User: What surface does this minibinder cover? Its target is the Phage-Barnase-EndoU-ColicinE5/D-RelE like nuclease 2 domain-containing protein from Bacteroidota, possibly just one domain of it.

Target: MPLNLLKEYNNLLDLIGMDTPSKYRSLRGVFDRDFIHSSQPTFIGKPVFPTPKEGLDIVDILFAHLTTVIVDKKERRREFDLQRSLRLHWVRFHLDQRKTEDILVFSVKEPEGIRTYIYDRPEKYVVILEPLKKTTGYYLLTAYYVEGRDAKRNKFEKKYKRRLQDVL

Starting binder: SIIETIREALKLAAKLMRYYKRGSRDWDRFEDAWFQLYQLYWKATGGTMTPGEAWQADRIARDLARAAREYDNQ

The two are predicted to dock like this:
């Protein structure tokens, strides 16, 4: 069995010494286990969907969002992101709520609409969902390790302070 | 296969959504089609799809194809 399929929360995946094709295959194996070869993801009993995108297969869209970041907003170019990729197996873990201790779950009215956050405070890891208006469920927008300015400014602790009364 | 039919229909629904303003009646129509197809996709890949659900997936795919042709002919 590939070693990354044995990694558990809160250990990181191991990509050291891998070339780009090997990183892709290892990460895709983890993704397929968590999102393709398992039951449909849910959160608080509601289905979780990838975002609809023109021109891409539904599973490739989600995989790209979970392993890359946008580096050029005008051209919408994405590049591999190590910190996201090392934690790829944490997304399904948190959607399944397999840990609740020190995890903040809350909704905020943002300029772009309501967002629901699953924030792992000790690990500085966030899963971001968009509650759907006309059907039950969520879009999974992104998930990442909070670092840099967002960490220094306590971005998600500040969002928690302005949370809505209910989790939507 | 029905799985390939659903995958292509999902792409088409996402394309049709982009033609309309978010929150409009047409946007909502095609987003709803996308959600139905996504749920049917899981049933197809999980081996629990009924013949009625397969018929529903084909019907949605045909409706989307017709909507795309109508848009292109404006």
């Amino acid at each position: 069995m590939p070693l990354n399929l044995l990694k558990e929360y809160n250990n990181l995946l191991d990509l050291i010494g891998m070339d780009t094709p090997s990183k892709y295959r290892s990460l895709r194996g983890v993704f397929d286990r968590d999102f393709i070869h398992s039951s449909q993801p849910t959160f608080i009993g509601k289905p979780v969907f990838p975002t609809p995108k023109e021109g891409l297969d539904i599973v490739d869209i989600l995989f790209a969002h979970l392993t890359t970041v946008i580096v050029d907003k005008k051209e919408r170019r994405r590049e591999f992101d190590l910190q996201r990729s090392l934690r790829l197996h944490w997304v399904r873990f948190h959607l399944d709520q397999r840990k609740t201790e020190d995890i903040l779950v809350f909704s905020v009215k943002e300029p772009e609409g309501i967002r629901t956050y699953i924030y792992d405070r000790p690990e500085k890891y966030v899963v971001i969902l968009e509650p759907l208006k006309k059907t039950t469920g969520y879009y999974l927008l992104t998930a990442y390790y909070v670092e840099g300015r967002d960490a220094k400014r306590n971005k998600f602790e500040k969002k928690y302070k302005r949370r809505l009364q209910d989790v939507l | 296969s029905i799985i390939e039919t659903i995958r292509e229909a999902l792409k088409l629904a996402a394309k049709l959504m982009r033609y309309y303003k978010r929150g409009s009646r047409d946007w909502d129509r095609f987003e709803d089609a996308w959600f139905q197809l996504y749920q049917l996709y899981w049933k197809a890949t999980g081996g629990t799809m009924t013949p009625g659900e397969a018929w529903q997936a084909d019907r949605i795919a045909r409706d989307l194809a017709r909507a795309a042709r109508e848009y292109d002919n404006q």

Advisor: The first two helices of the 74-residue binder lie across a nonpolar patch formed by target F49, P50, P52 and I58. Charged target residues line the rim, including E54, D57, E130 and K134. None of these binders has been made or assayed, so structures and outcomes alike are predictions.

User: Binder R18, in helix 1, forms a salt bridge with target E54. What does R18E do?

Advisor: Computed binding stays about level, and the start remains the running best. The glutamate sits near the like charge of target E54 but hydrogen-bonds to its backbone, which may offset the cost.

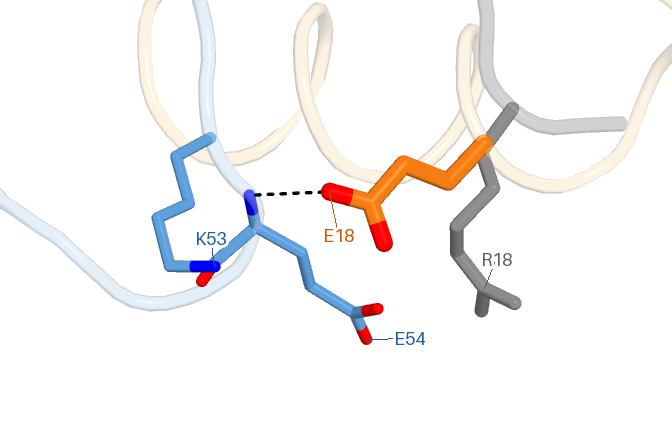
R18E beside target K53 and E54, with the old side chain gray, the new one orange and target residues blue. The close-ups each come from a single predicted structure, whose polar contacts are dashed; the text counts only contacts that most of the models share.

User: In helix 2, W34 rests on target F49, P50, P52 and I58. How about W34D?

Advisor: Computed binding goes down sharply, and no reliable pose emerges. A small charged group probably cannot replace a broad ring on such a nonpolar surface.

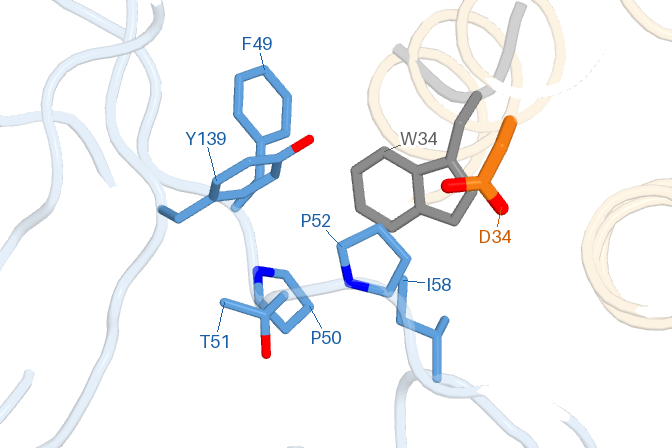
W34D with target F49, P50, P52 and I58.

User: Also in helix 2, D28 pairs with target K134, E31 hydrogen-bonds to target Y139, and F35 touches target F49, L132, T135 and Y139. What about D28E, E31Q and F35I together?

Advisor: The modelled interaction is essentially unchanged, so none is kept. Both polar links survive, while isoleucine reaches only target F49. The phenylalanine's wider contacts may bring little net benefit, though the other replacements could mask a loss.

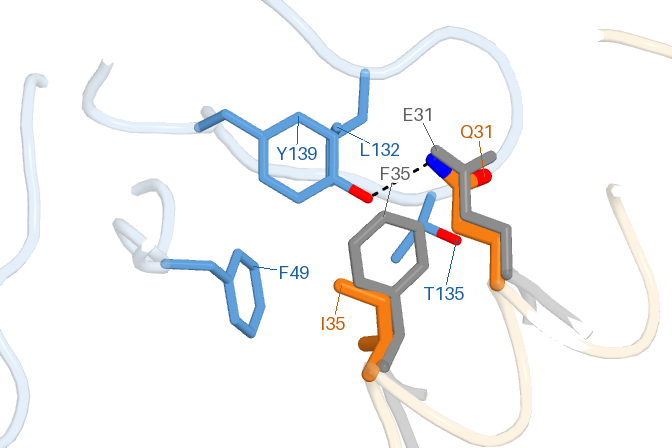
F35I and E31Q near target F49, L132, T135 and Y139.

User: Another variant combines R18L, E31M and Y38R. The old residues meet target E54, Y139 and the F49, P50 and I58 cluster, respectively.

Advisor: It is strongly disfavored by the calculation and has no dependable placement. Putting arginine's charge on the nonpolar cluster is a plausible cause, but a salt bridge and a hydrogen bond are also removed.

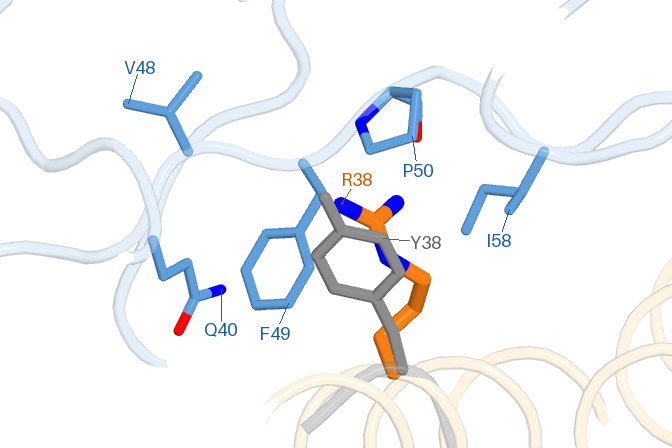
Y38R overlaid on the earlier design's pose, with target Q40, F49, P50 and I58.

User: Helix 1's R7 pairs with target D57, and its L10 touches target I58. What if R7M and L10R come with E31D, opposite target Y139?

Advisor: That variant is predicted to bind much worse, and its pose is uncertain. Burying a charge beside target I58, losing the salt bridge and shortening residue 31 could all contribute.

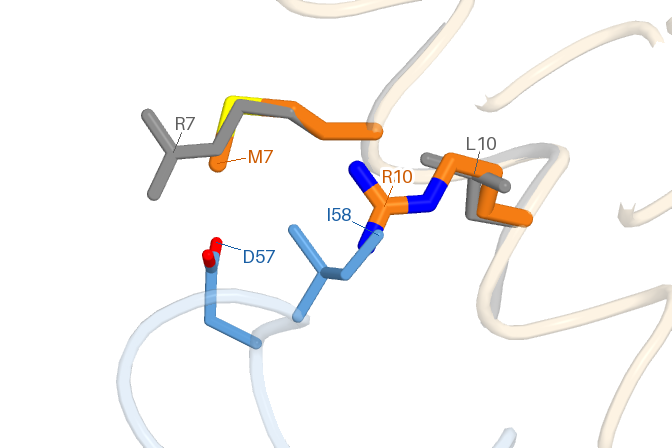
L10R and R7M superimposed on the earlier design's pose, beside target D57 and I58.

User: And A14E, E31R and Q39Y? Binder A14 lies against target P52 and K53, E31 bonds to target Y139, and Q39 bonds to target Q40 while touching F49.

Advisor: The modelled interaction gets far weaker, leaving no trustworthy contacts to read. Glutamate may crowd the target loop where helix 1 approaches it, but the three effects cannot be separated.

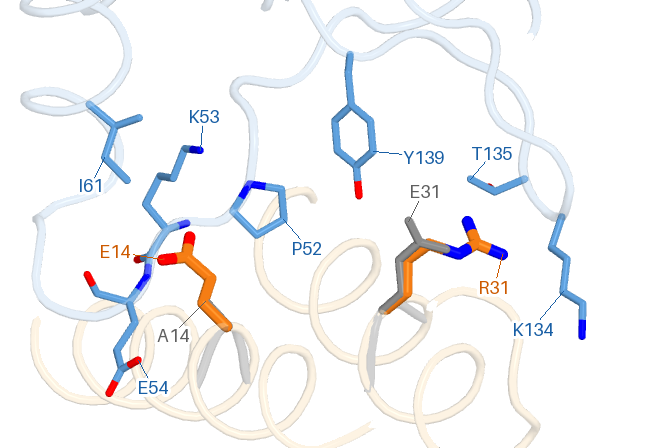
A14E and E31R placed on the earlier design's pose, with target P52, K53, K134 and Y139.

User: How do R7N, D28E and E31M fare? Those positions make polar links to target D57, K134 and Y139.

Advisor: Computed binding goes down, and the binder's position becomes unclear. Since D28E keeps its salt bridge in an earlier variant, losing the other two links seems the likelier cause.

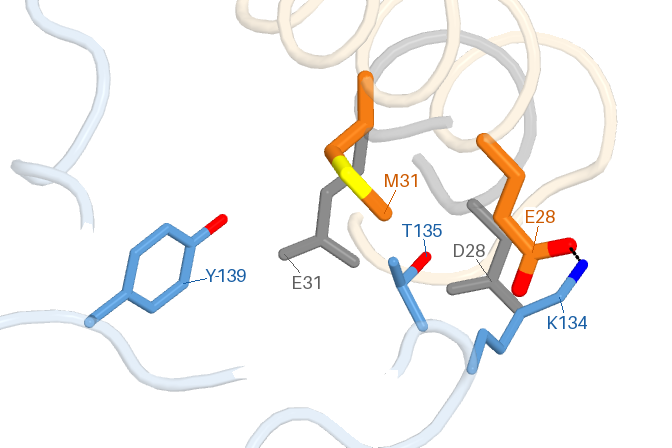
D28E and E31M near target K134, T135 and Y139.

User: Consider K11E, Y38F and Q39R. Helix 1's K11 leans on target L56 and D57, while helix 2's Y38 and Q39 both touch target F49.

Advisor: The calculation disfavors this set and gives no convincing pose. Glutamate might be repelled by target D57, although either of the other replacements could be responsible.

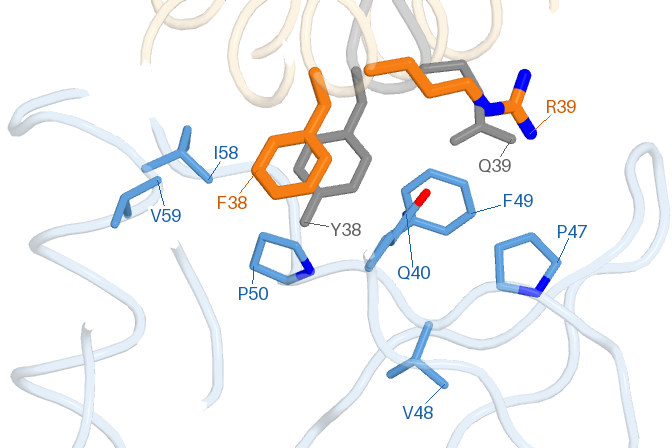
Y38F and Q39R with target Q40, F49, P50 and I58.

User: What does A14Y do alone, where alanine meets target P52 and K53?

Advisor: It is predicted to bind worse, with no settled arrangement. Helix 1 probably passes too close to that loop to accommodate a large side chain, which also fits the variant containing A14E.

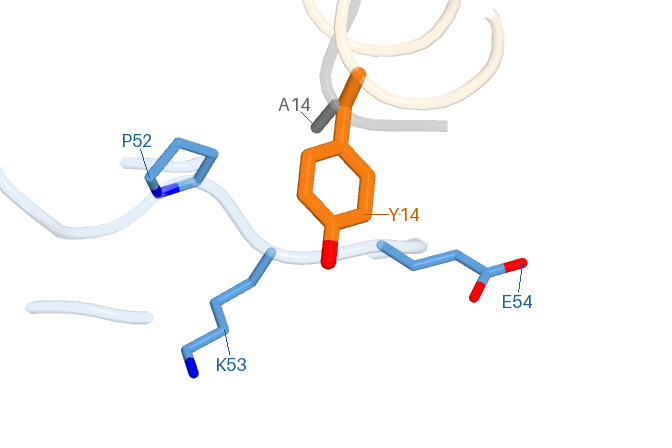
A14Y beside target P52, K53 and E54.

User: Binder K15 touches target E54, M17 touches target P52, and Q39 meets target Q40 and F49. What follows from K15N, M17L and Q39W?

Advisor: The modelled interaction gets weaker, and the new contacts are too uncertain to explain why. Tryptophan may be too bulky here, or helix 1 may fit the target loop less well.

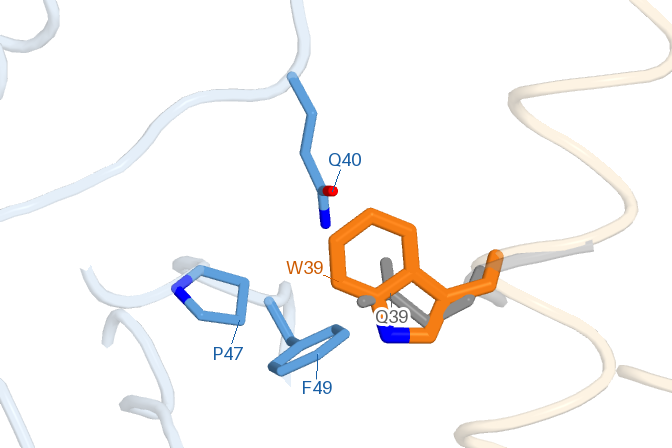
Q39W with target Q40, P47 and F49.

User: What about Y38F by itself? The tyrosine lies on target F49, P50 and I58.

Advisor: Computed binding goes down, and the pose is no longer reliable. Only the hydroxyl is removed, so it appears to matter, though the starting contacts do not show why. This replacement could also account for the loss in the variant with K11E and Q39R.

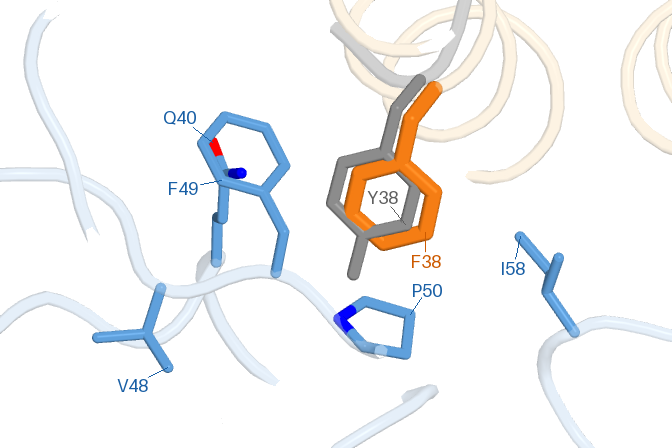
Y38F among target Q40, V48, F49, P50 and I58.

User: Suppose Y38F comes with A14S, next to target P52 and K53, and R22A, where the binder's loop forms a salt bridge with target E130.

Advisor: This is disfavored by the calculation too, again without a clear pose. Y38F may suffice to explain it, so little can be inferred about its companions. The start is still the running best.

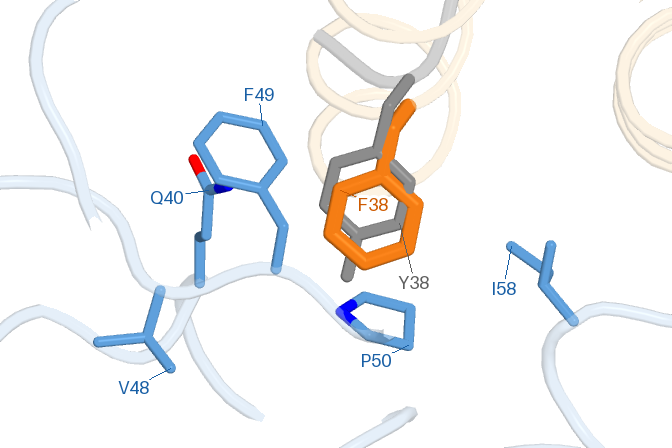
Y38F in this combination, near target Q40, F49, P50 and I58.

User: Binder F35 touches target F49, L132, T135 and Y139. What does F35L do?

Advisor: Computed binding goes up sharply, making this the running best. Leucine keeps those partners, while binder W34 gains contact with target T51 and binder Y38 with target Q40. A smaller nonpolar group may let helix 2 settle more closely. Isoleucine, which branches nearer the backbone, reaches only target F49 in its variant, so shape probably matters as well as size.

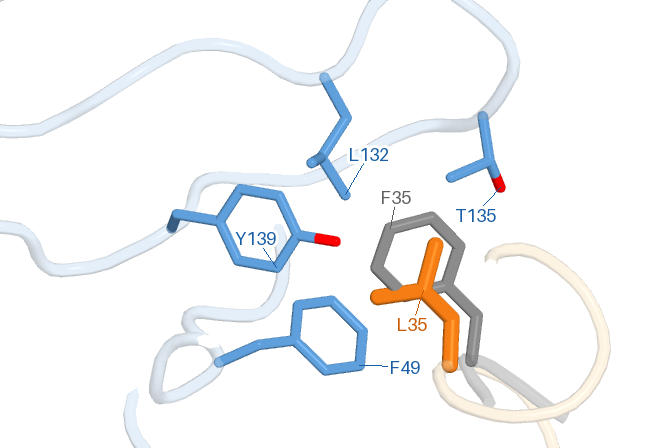
F35L with target F49, L132, T135 and Y139.

User: With F35L carried forward, helix 2's W42 touches the target's own F35, I36 and Q40. How does W42V compare?

Advisor: It is predicted to bind better and joins the running best. Valine contacts only target Q40, so added contact does not explain the gain. Perhaps tryptophan is awkwardly large for this edge of the site.

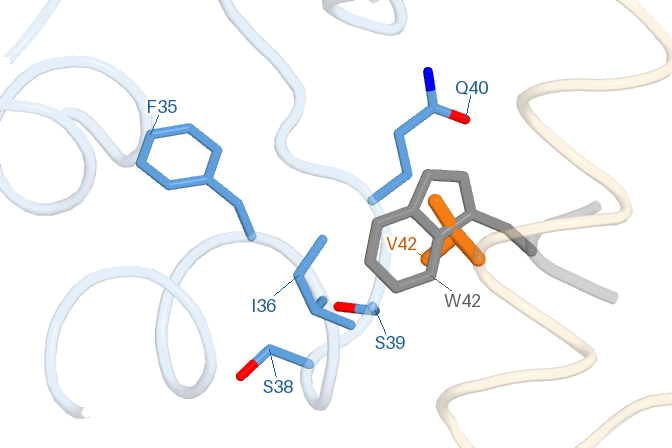
W42V near target F35, I36, S39 and Q40.

User: A68, in helix 3, has no consistent contact with the target. What about A68Q?

Advisor: Computed binding hardly moves, and alanine stays. Glutamine finds no lasting partner either, presumably because this position lies away from the interface.

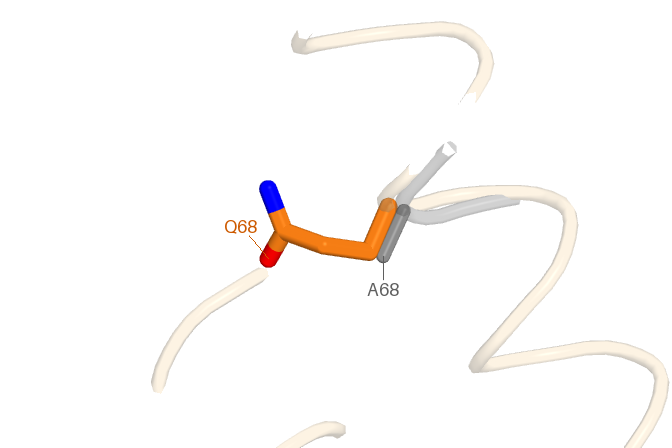
A68Q, with no target residue near enough to draw.

User: Binder R7 and R22 form salt bridges with target D57 and E130, and Q39 now just rests on target F49. What do R7T, R22N and Q39L give?

Advisor: The modelled interaction gets weaker, so the running best stands. Threonine only grazes target D57 and asparagine has no regular partner, while leucine touches target Q40 and F49. The lost salt bridges are a likely cause, though neither is tested alone.

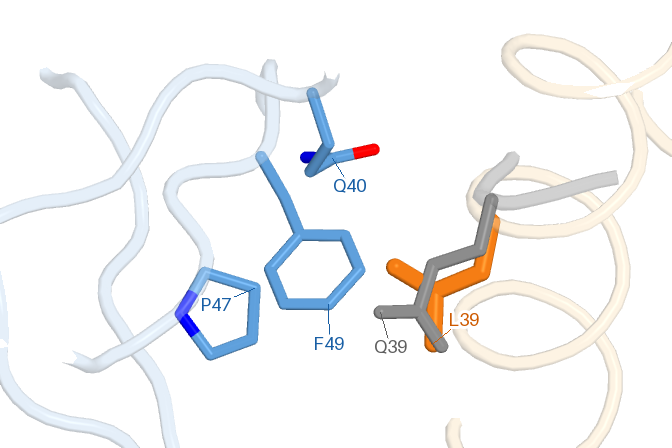
Q39L beside target Q40, P47 and F49.

User: In the running best, L10 skims target I58, R18 lies against target E54, and helix 2's Y41 touches target V59. How about L10A, R18S and Y41L?

Advisor: The variant is favored by the calculation and becomes the running best. Alanine sits against target I58, serine brushes target E54, and leucine lightly meets target I58 and V59. Elsewhere, binder R7 gains packing with target V59 and binder E31 with target Y139. Binder W34 adds a hydrogen bond to the backbone of target P50 but leaves F49, and binder A14 loses target K53. Smaller side chains may allow the helices to reseat, but no single replacement can take the credit.

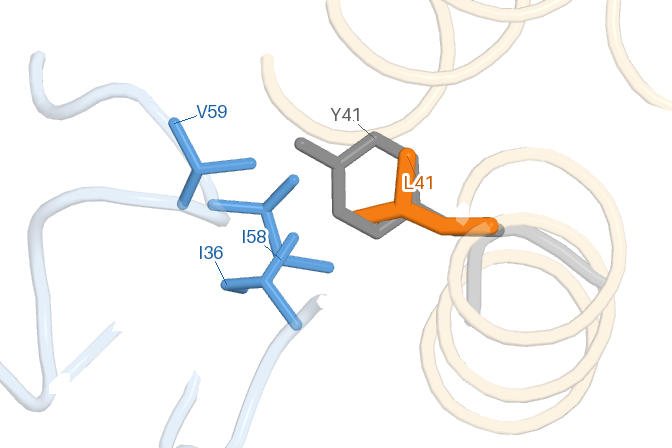
Y41L with target I36, I58 and V59.

User: Which design ranks highest overall?

Advisor: The one carrying L10A, R18S, F35L, Y41L and W42V. It is predicted to bind far better than the start, with a confidently modelled interface.

Its sequence: SIIETIREAAKLAAKLMSYYKRGSRDWDRFEDAWLQLYQLLVKATGGTMTPGEAWQADRIARDLARAAREYDNQ

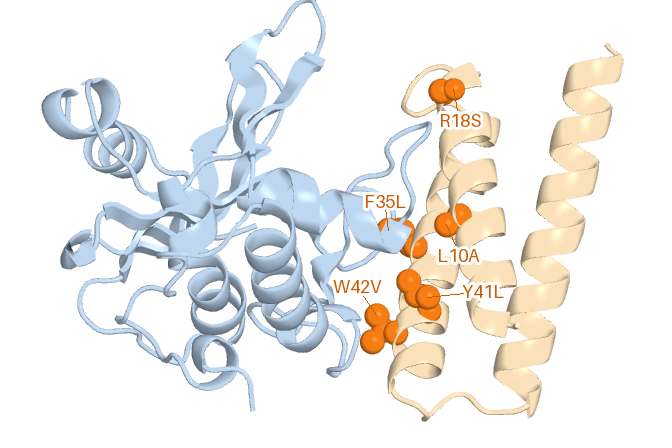
The whole final complex, with the target pale blue, the binder pale orange and side chains that differ from the start as orange spheres.

User: So what does this target want from a binder?

Advisor: The predictions favor an aromatic core on helix 2, with W34 over target P50, P52 and I58, and Y38 over target F49, P50 and I58. Tyrosine is preferred to phenylalanine at 38, and its hydrogen bond to the backbone of target F35 in the final model offers a possible reason. Beside these rings, the calculation prefers modest aliphatic groups: leucine at 35 against target F49, L132 and Y139, and valine at 42 against target S39 and Q40. It also favors a small residue at 14, facing target P52, and smaller side chains at 10, 18 and 41 taken as a set.

Around the rim, the favored design keeps salt bridges from binder R7, R22 and D28 to target D57, E130 and K134, plus a hydrogen bond from binder E31 to target Y139. Their support comes only from combined replacements, and a positive charge at 18 appears dispensable.

The predictions argue against aspartate at 34, bulk at 14, the original large rings at 35 and 42, and removing several rim links at once. Charges aimed at the nonpolar patch from 10 or 38 also look unfavorable, though neither is examined alone.